# Designing a minibinder against Mycoplasma ribonucleotide reductase

Target, ribonucleotide reductase from Mycoplasma: MLLAYISRTNNIQNIVNKLSLDAKSIINISDNPDLILEQDFCLLTYTDFLGQIPDIVLSFLSKNSLKLKAVAGSGNRNFGRNFCGAAKKIQELYHVPIVALFELSGDDESIRNFKEFLITH

Starting binder: PSEIEREINRMKDELLALVAKHRSELSPKINQQFIDKIEEVHDNMMANAPDLSPQSVQNTLDEMVQQHEDLVEKARQ

Modelled complex:
Amino acid sequence: MLLAYISRTNNIQNIVNKLSLDAKSIINISDNPDLILEQDFCLLTYTDFLGQIPDIVLSFLSKNSLKLKAVAGSGNRNFGRNFCGAAKKIQELYHVPIVALFELSGDDESIRNFKEFLITH
Amino acid sequence: PSEIEREINRMKDELLALVAKHRSELSPKINQQFIDKIEEVHDNMMANAPDLSPQSVQNTLDEMVQQHEDLVEKARQ
């Protein structure tokens, strides 16, 4: 499964780097905002102010929702109820499973489990 | 207060100063929403202070600074 990601800080980029996926399986949304994906993908996103979905993610999904099959989030638990709010909203809007919720740059076990999901689906 | 609690208080003060610095660039509603978020995050972190590290406080500050910068940049467009 393709991984499409967006990173505002280094947290999501660090997760992506640790995943060590084939470069062909990875889409950086910031570098490819208008790209139309022809394969199933998982979205890895941060959460915007007040638990919102980032505008760039909404725009990307407006063009790619049919191939979206899973969502993952990274966030900061210090934000309380807004922790990974974008991933939760995407799950509700697009009826896709949340397959991972990372705190910041994640831990080794969580990253290993997420890689297993991406490789086997 | 403990050292980590002082760090959390400094984070709140820095964020409130950031809001004041850019007050005229955002609507009163957005400014108040951000202030309310600062207070909520501060109170949540104080309640969990024994479990937090200085790095956790710095990460939270950096993220909220970035959220505020994004709001200001959006308003300028």

Every structure and outcome here comes from a computer prediction of the interface, with nothing measured in a laboratory.

## Mutant 1

Binder Q33 rests against target F49 and L50, and binder F34 against F49. Binder K37 touches target F49 and F79, hydrogen-bonding to the latter's backbone, while binder T60 hydrogen-bonds to target N76 and N78. What do Q33F, F34L, K37F and T60Y do together?

They are predicted to be strongly deleterious, so the starting design remains the current lead. No reliable binding arrangement emerges. Tyrosine may be too large for threonine's polar site, but no substitution is tested alone.

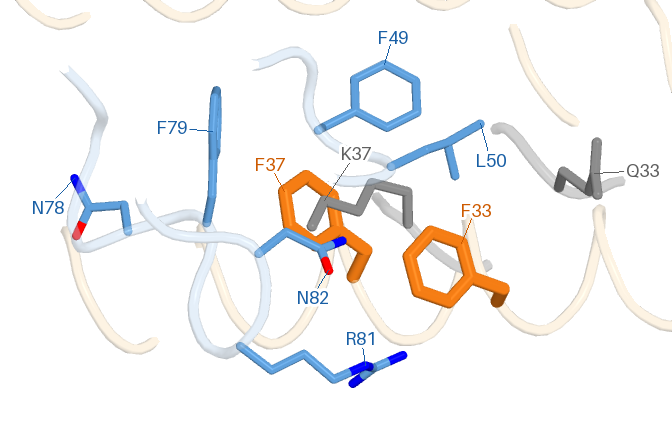
Binder K37F and Q33F near target F49, L50 and F79, with old side chains gray, new ones orange and target residues blue. These views use one predicted model apiece and draw its polar contacts as dashes; the text goes by what most predictions agree on, which may be fewer bonds.

## Mutant 2

Binder F34 contacts target F49, binder V41 and E63 meet target F79, and E63 also hydrogen-bonds to target N76. How do F34W, V41N and E63Y fare?

The mutant is predicted to bind far more weakly and is discarded. Its placement is uncertain, though polar asparagine plausibly suits the target's F79 ring less well than valine does.

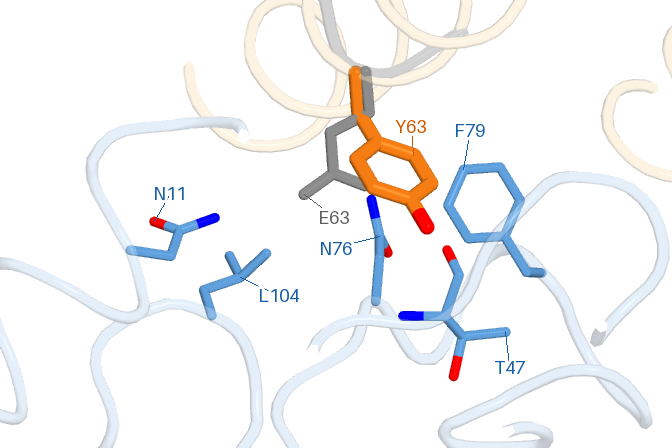
Binder E63Y, overlaid on the earlier design's pose, near target N11, N76, F79 and L104.

## Mutant 3

What if Q33Y and E63Y put tyrosines where the binder meets target F49 and L50, and target N76 and F79, respectively?

The pair is expected to hurt, and the current lead stands. Binder Y33 adds a hydrogen bond to the target's L50 backbone, and binder Y63 lies against target G75, N76, F79 and L104. Packing also grows elsewhere, but the hydrogen bonds from binder E63 to target N76 and from binder K37 to target F79 disappear, perhaps outweighing the gains.

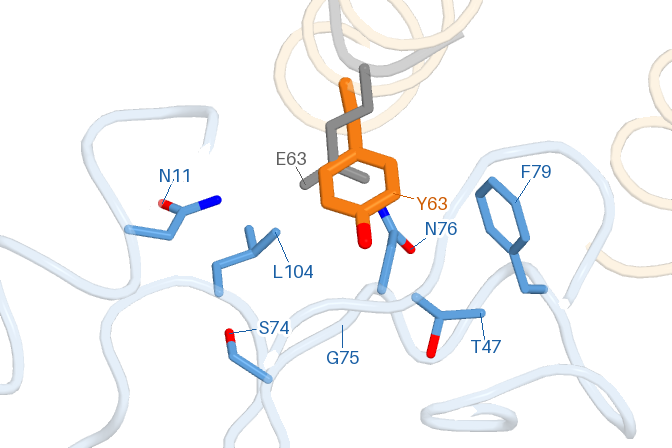
Binder E63Y among target G75, N76, F79 and L104.

## Mutant 4

Binder E3 and D51 make no lasting target contact, while binder K37 touches target F49 and F79 and bonds to the F79 backbone. What follows from E3L, K37F and D51R?

The combination is predicted to be beneficial and becomes the current lead. Binder F37 gives up the hydrogen bond but contacts both target phenylalanines, while binder E63 leaves target F79. An aromatic ring probably suits these neighbors better than charged lysine, although the other substitutions may contribute. K37F also appears in mutant 1, so its companions matter.

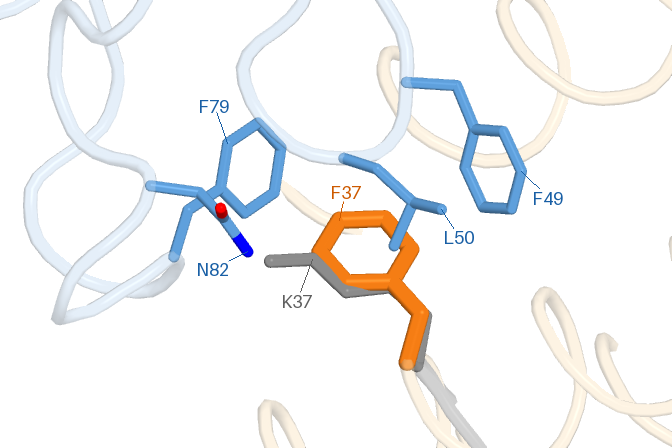
Binder K37F beside target F49 and F79.

## Mutant 5

Binder F34 and L71 touch target F49, binder E40 forms a salt bridge with target R81, and binder loop residue L52 grazes target N78. What is the effect of F34K, E40Y, L52Q and L71V?

This mutant is predicted to bind more tightly and takes over as the current lead. Binder Y40 lies against target G80 and R81 and hydrogen-bonds to the R81 backbone. Binder Q52 replaces binder S56 as a hydrogen-bond partner of target N78, while binder K34 and V71 still touch target F49. A better fit around target N78 to R81 may explain the gain.

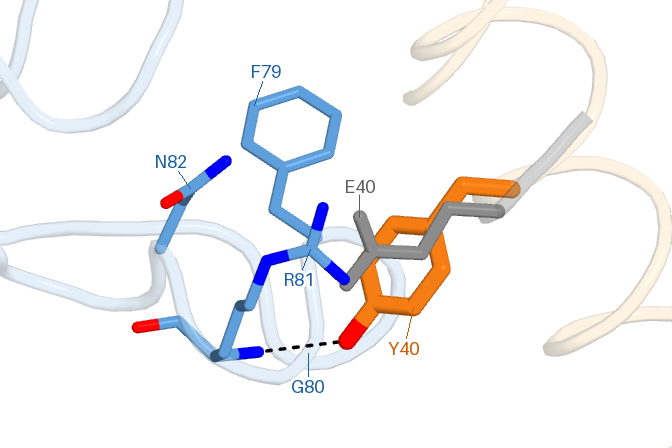
Binder E40Y beside target G80 and R81.

## Mutant 6

Binder F37 contacts target F49 and F79, binder V41 contacts F79, and binder M45 meets target N78. Binder Q67 only brushes target R8, T47, D48 and both phenylalanines. How do F37L, V41I, M45K and Q67N change things?

They are expected to hurt badly and are dropped. The binder cannot be placed confidently. Losing a ring and enlarging valine may spoil the fit around target F79, even though both positions stay hydrophobic.

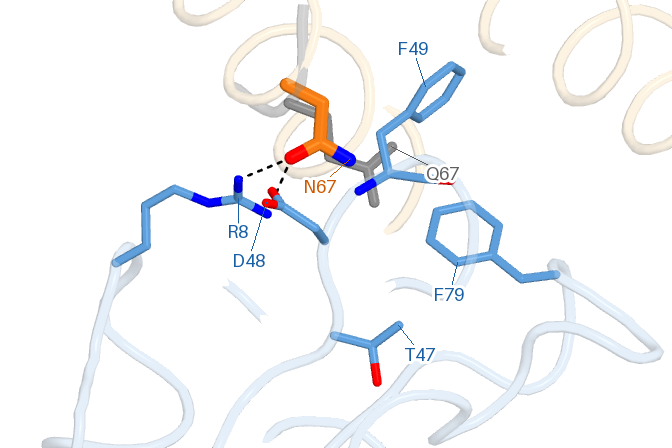
Binder Q67N near target R8, D48, F49 and F79.

## Mutant 7

Binder Q33 touches target F49 and L50, binder F37 spans target F49 and F79, and binder M64 rests on F79. What happens with Q33M, F37V and M64R?

Much weaker binding is predicted, leaving the current lead unchanged. No dependable complex forms in the prediction. Valine may be too short to span the rings, and arginine would bring charge into a hydrophobic contact.

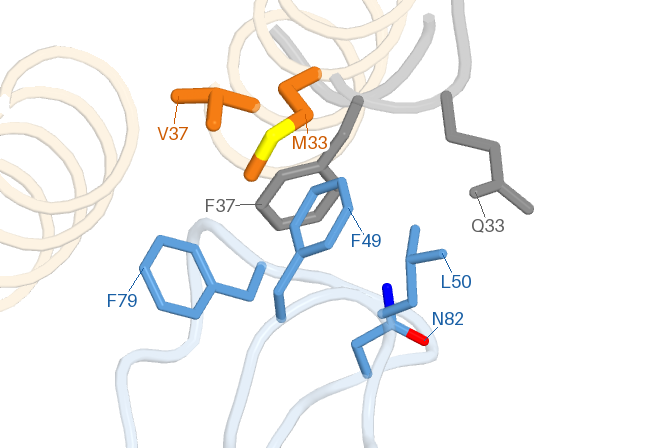
Binder F37V and Q33M, overlaid on the earlier design's pose, near target F49, L50 and F79.

## Mutant 8

Binder Y40 lies along target G80 and R81, and binder V71 touches target F49. What comes of restoring the starting residues with Y40E and V71L?

The reversal is predicted to be deleterious and is not kept. Binder E40 regains its salt bridge with target R81, and binder L71 still contacts target F49. Tyrosine's packing and backbone hydrogen bond may be worth more than the charge pair, though V71L could share the blame.

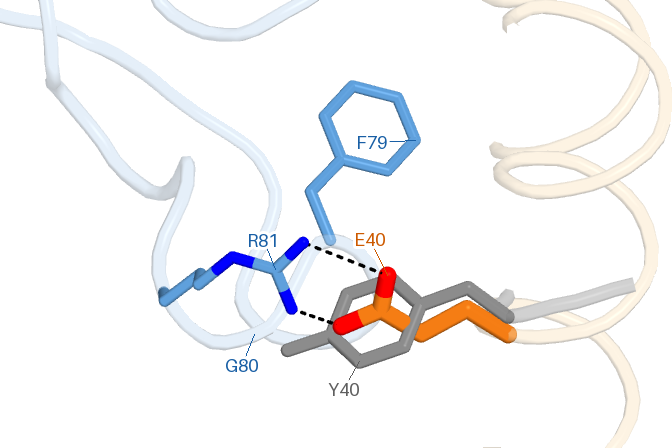
Binder Y40E near target F79, G80 and R81.

## Mutant 9

Binder K34, M45 and Q66 contact target F49, N78 and R8, respectively, and binder N59 skims target L104. How does the design respond to K34D, M45L, N59K and Q66L?

It is predicted to bind far more weakly, so the current lead stays. Without a trustworthy arrangement, contacts cannot explain the loss. One possibility is that aspartate lacks the long carbon chain that lysine can lay against a ring.

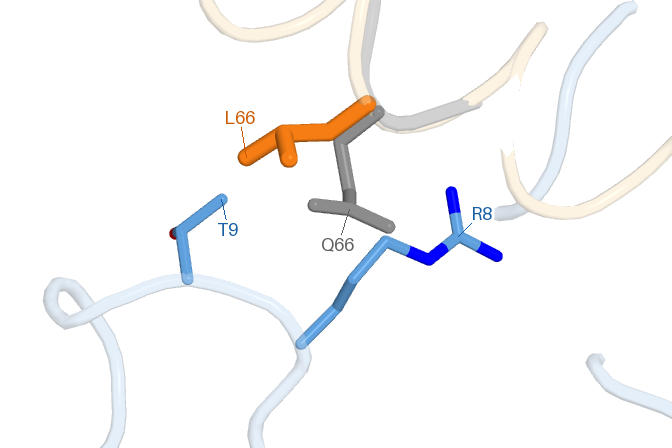
Binder Q66L beside target R8 and T9.

## Mutant 10

Binder F37 contacts target F49 and F79, and binder N44 hydrogen-bonds to the target's N78 backbone. What do F37D and N44D do?

Together they are predicted to be severely deleterious, and neither is retained. Binder D37 touches target F49 and L50 but no longer F79. Binder D44 loses the hydrogen bond and hardly reaches target R77 and N78. The binder's second helix thus appears to lose two holds on the target.

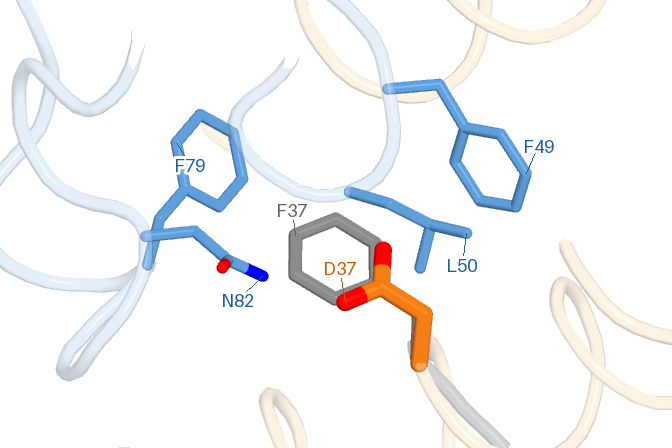
Binder F37D near target F49, L50 and F79.

## Mutant 11

On the binder's third helix, T60 hydrogen-bonds to target N76 and N78, and binder K74 forms a salt bridge with target D55. What results from T60L and K74Y?

A large loss in binding is predicted, and the current lead holds. The binder's position is unresolved, but leucine's side chain cannot form hydrogen bonds and tyrosine lacks lysine's charge, so either could be costly.

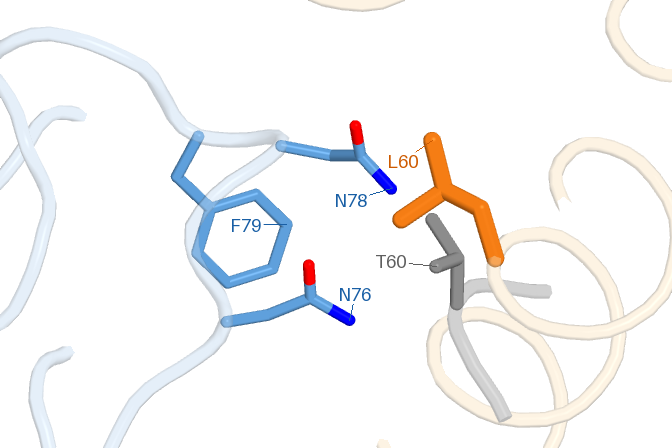
Binder T60L beside target N76, N78 and F79.

## Mutant 12

Binder Q33 meets target F49 and L50, and binder F37 meets target F49 and F79. Binder E63 hydrogen-bonds to target N11 and N76, while binder Q67 sits loosely near target D48 and F49. How do Q33R, F37E, E63K and Q67L perform?

The set is expected to hurt greatly and is rejected. Binder R33 keeps only target L50, and binder E37 trades target F79 for L50 and a hydrogen bond to target N82. Binder K63 touches target F79 but loses both hydrogen bonds, while binder L67 settles against target D48 and F49. Placing charges against the aromatic patch probably contributes to the loss.

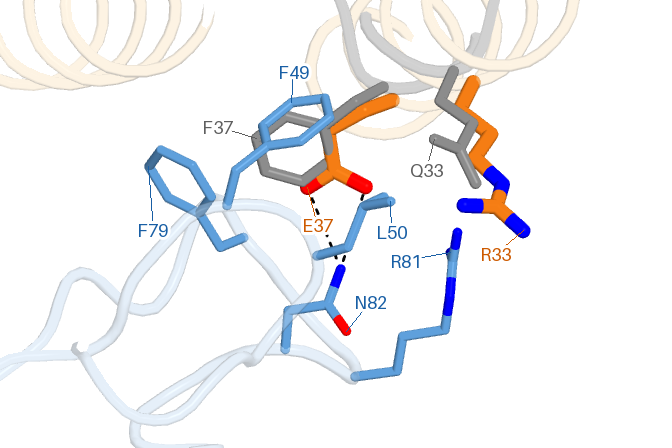
Binder F37E and Q33R near target F49, L50, F79 and N82.

## Mutant 13

Binder Q33 touches target F49 and L50. Binder Q52 and T60 hydrogen-bond to target N78, T60 also bonds to target N76, and binder D70 pairs with target R8. What do Q33M, Q52T, T60S and D70Q bring?

Far weaker binding is predicted, so none carries forward. Binder M33 and S60 keep the old partners, but binder T52 loses target N78, which bonds to binder S56 again. Binder Q70 touches target R8 without a salt bridge, and binder Q66 loses R8. These polar losses are plausible causes, though neither is isolated.

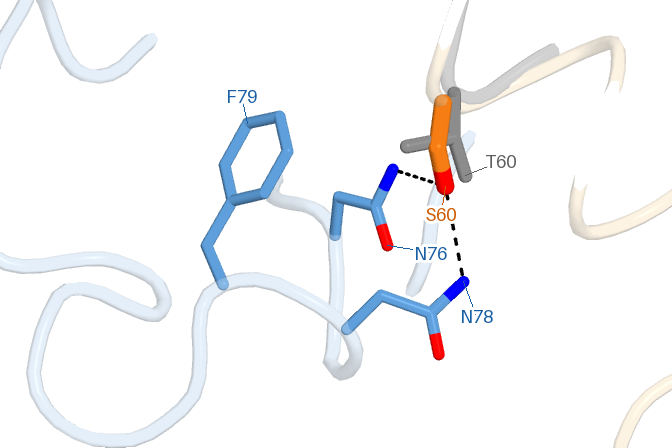
Binder T60S beside target N76 and N78.

## Mutant 14

Binder M45, Q52 and T60 all engage target N78, while binder Q67 lightly touches the area around target F49. What is the effect of M45W, Q52L, T60S and Q67M?

The mutant is predicted to be highly deleterious and is set aside. Its docking is uncertain, but adding bulky tryptophan while removing glutamine's hydrogen bond may disrupt the fit around target N78.

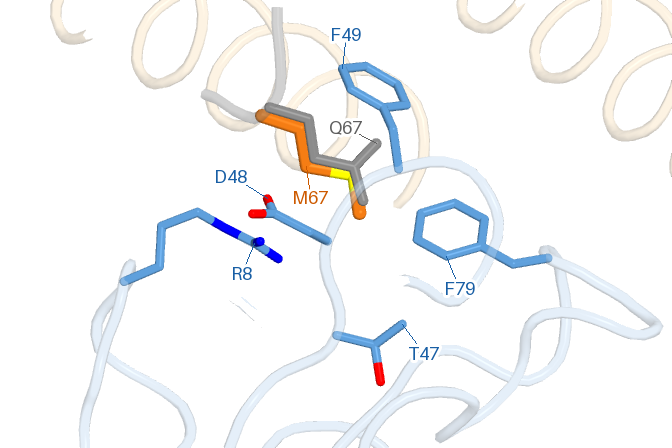
Binder Q67M near target T47, D48, F49 and F79.

## Mutant 15

Binder K34 rests against target F49, and binder V72 has no lasting target contact. What happens with K34M and V72L?

The pair is expected to help, and this mutant becomes the current lead. Binder M34 still touches target F49, and binder L72 gains no steady partner, so the contacts do not explain the improvement. Methionine may offer lysine's flexible reach without its charge, or leucine may stabilize the binder's helix.

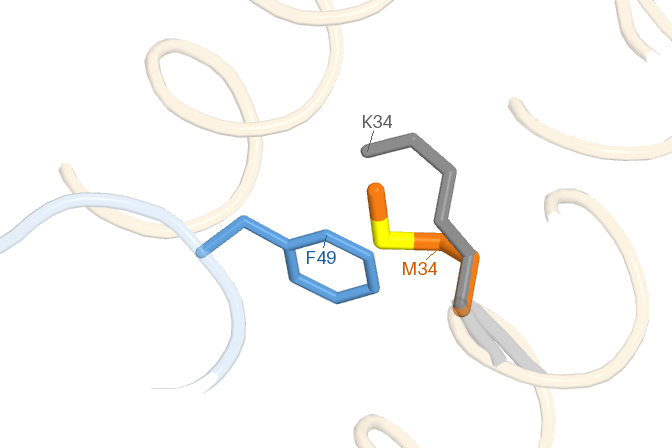
Binder K34M beside target F49.

## Mutant 16

Binder K29 has no steady target partner, while binder Y40 contacts target G80 and R81. How do K29E and Y40E fare?

The mutant is predicted to bind more weakly, and the current lead is kept. Binder E29 makes no lasting contact, and binder E40 again exchanges packing and a backbone hydrogen bond for a salt bridge with target R81. Alongside mutant 8, this suggests that tyrosine is preferred, although Y40E is never tested alone.

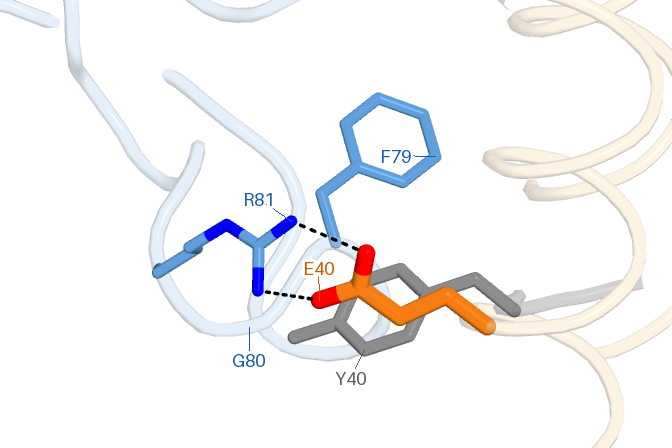
Binder Y40E beside target G80 and R81.

## The final design and what the target favors

The best design overall is mutant 15: PSLIEREINRMKDELLALVAKHRSELSPKINQQMIDFIEYVHDNMMANAPRQSPQSVQNTLDEMVQQHEDVLEKARQ

It carries E3L, F34M, K37F, E40Y, D51R, L52Q, L71V and V72L, and is predicted to bind far more tightly than the starting binder.

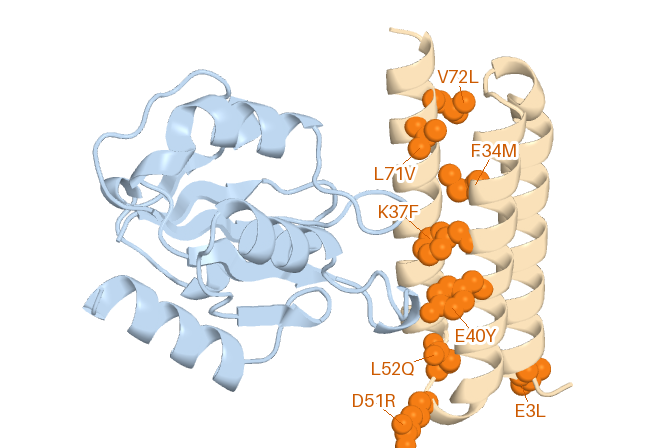
The final complex, with the target pale blue, the binder pale orange and side chains that differ from the start as orange spheres.

Because substitutions always come in groups, preferences at single positions are inferences. The predictions favor a largely hydrophobic surface against target F49 and F79, with aromatic binder F37 touching both and binder M34, V41, M64 and V71 around it. They also favor binder Y40 over glutamate along target G80 and R81.

Around that core, the favored design keeps polar partners. Binder N44, Q52 and T60 hydrogen-bond to target N78, and binder T60 and E63 to target N76. Acidic binder D70 pairs with target R8, despite sitting near the like charge of target D48, and basic binder K74 pairs with target D48 and D55.

The predictions disfavor combinations that put smaller aliphatic or acidic residues at binder position 37, add bulk at position 60, or trade these surrounding hydrogen bonds and salt bridges for extra packing.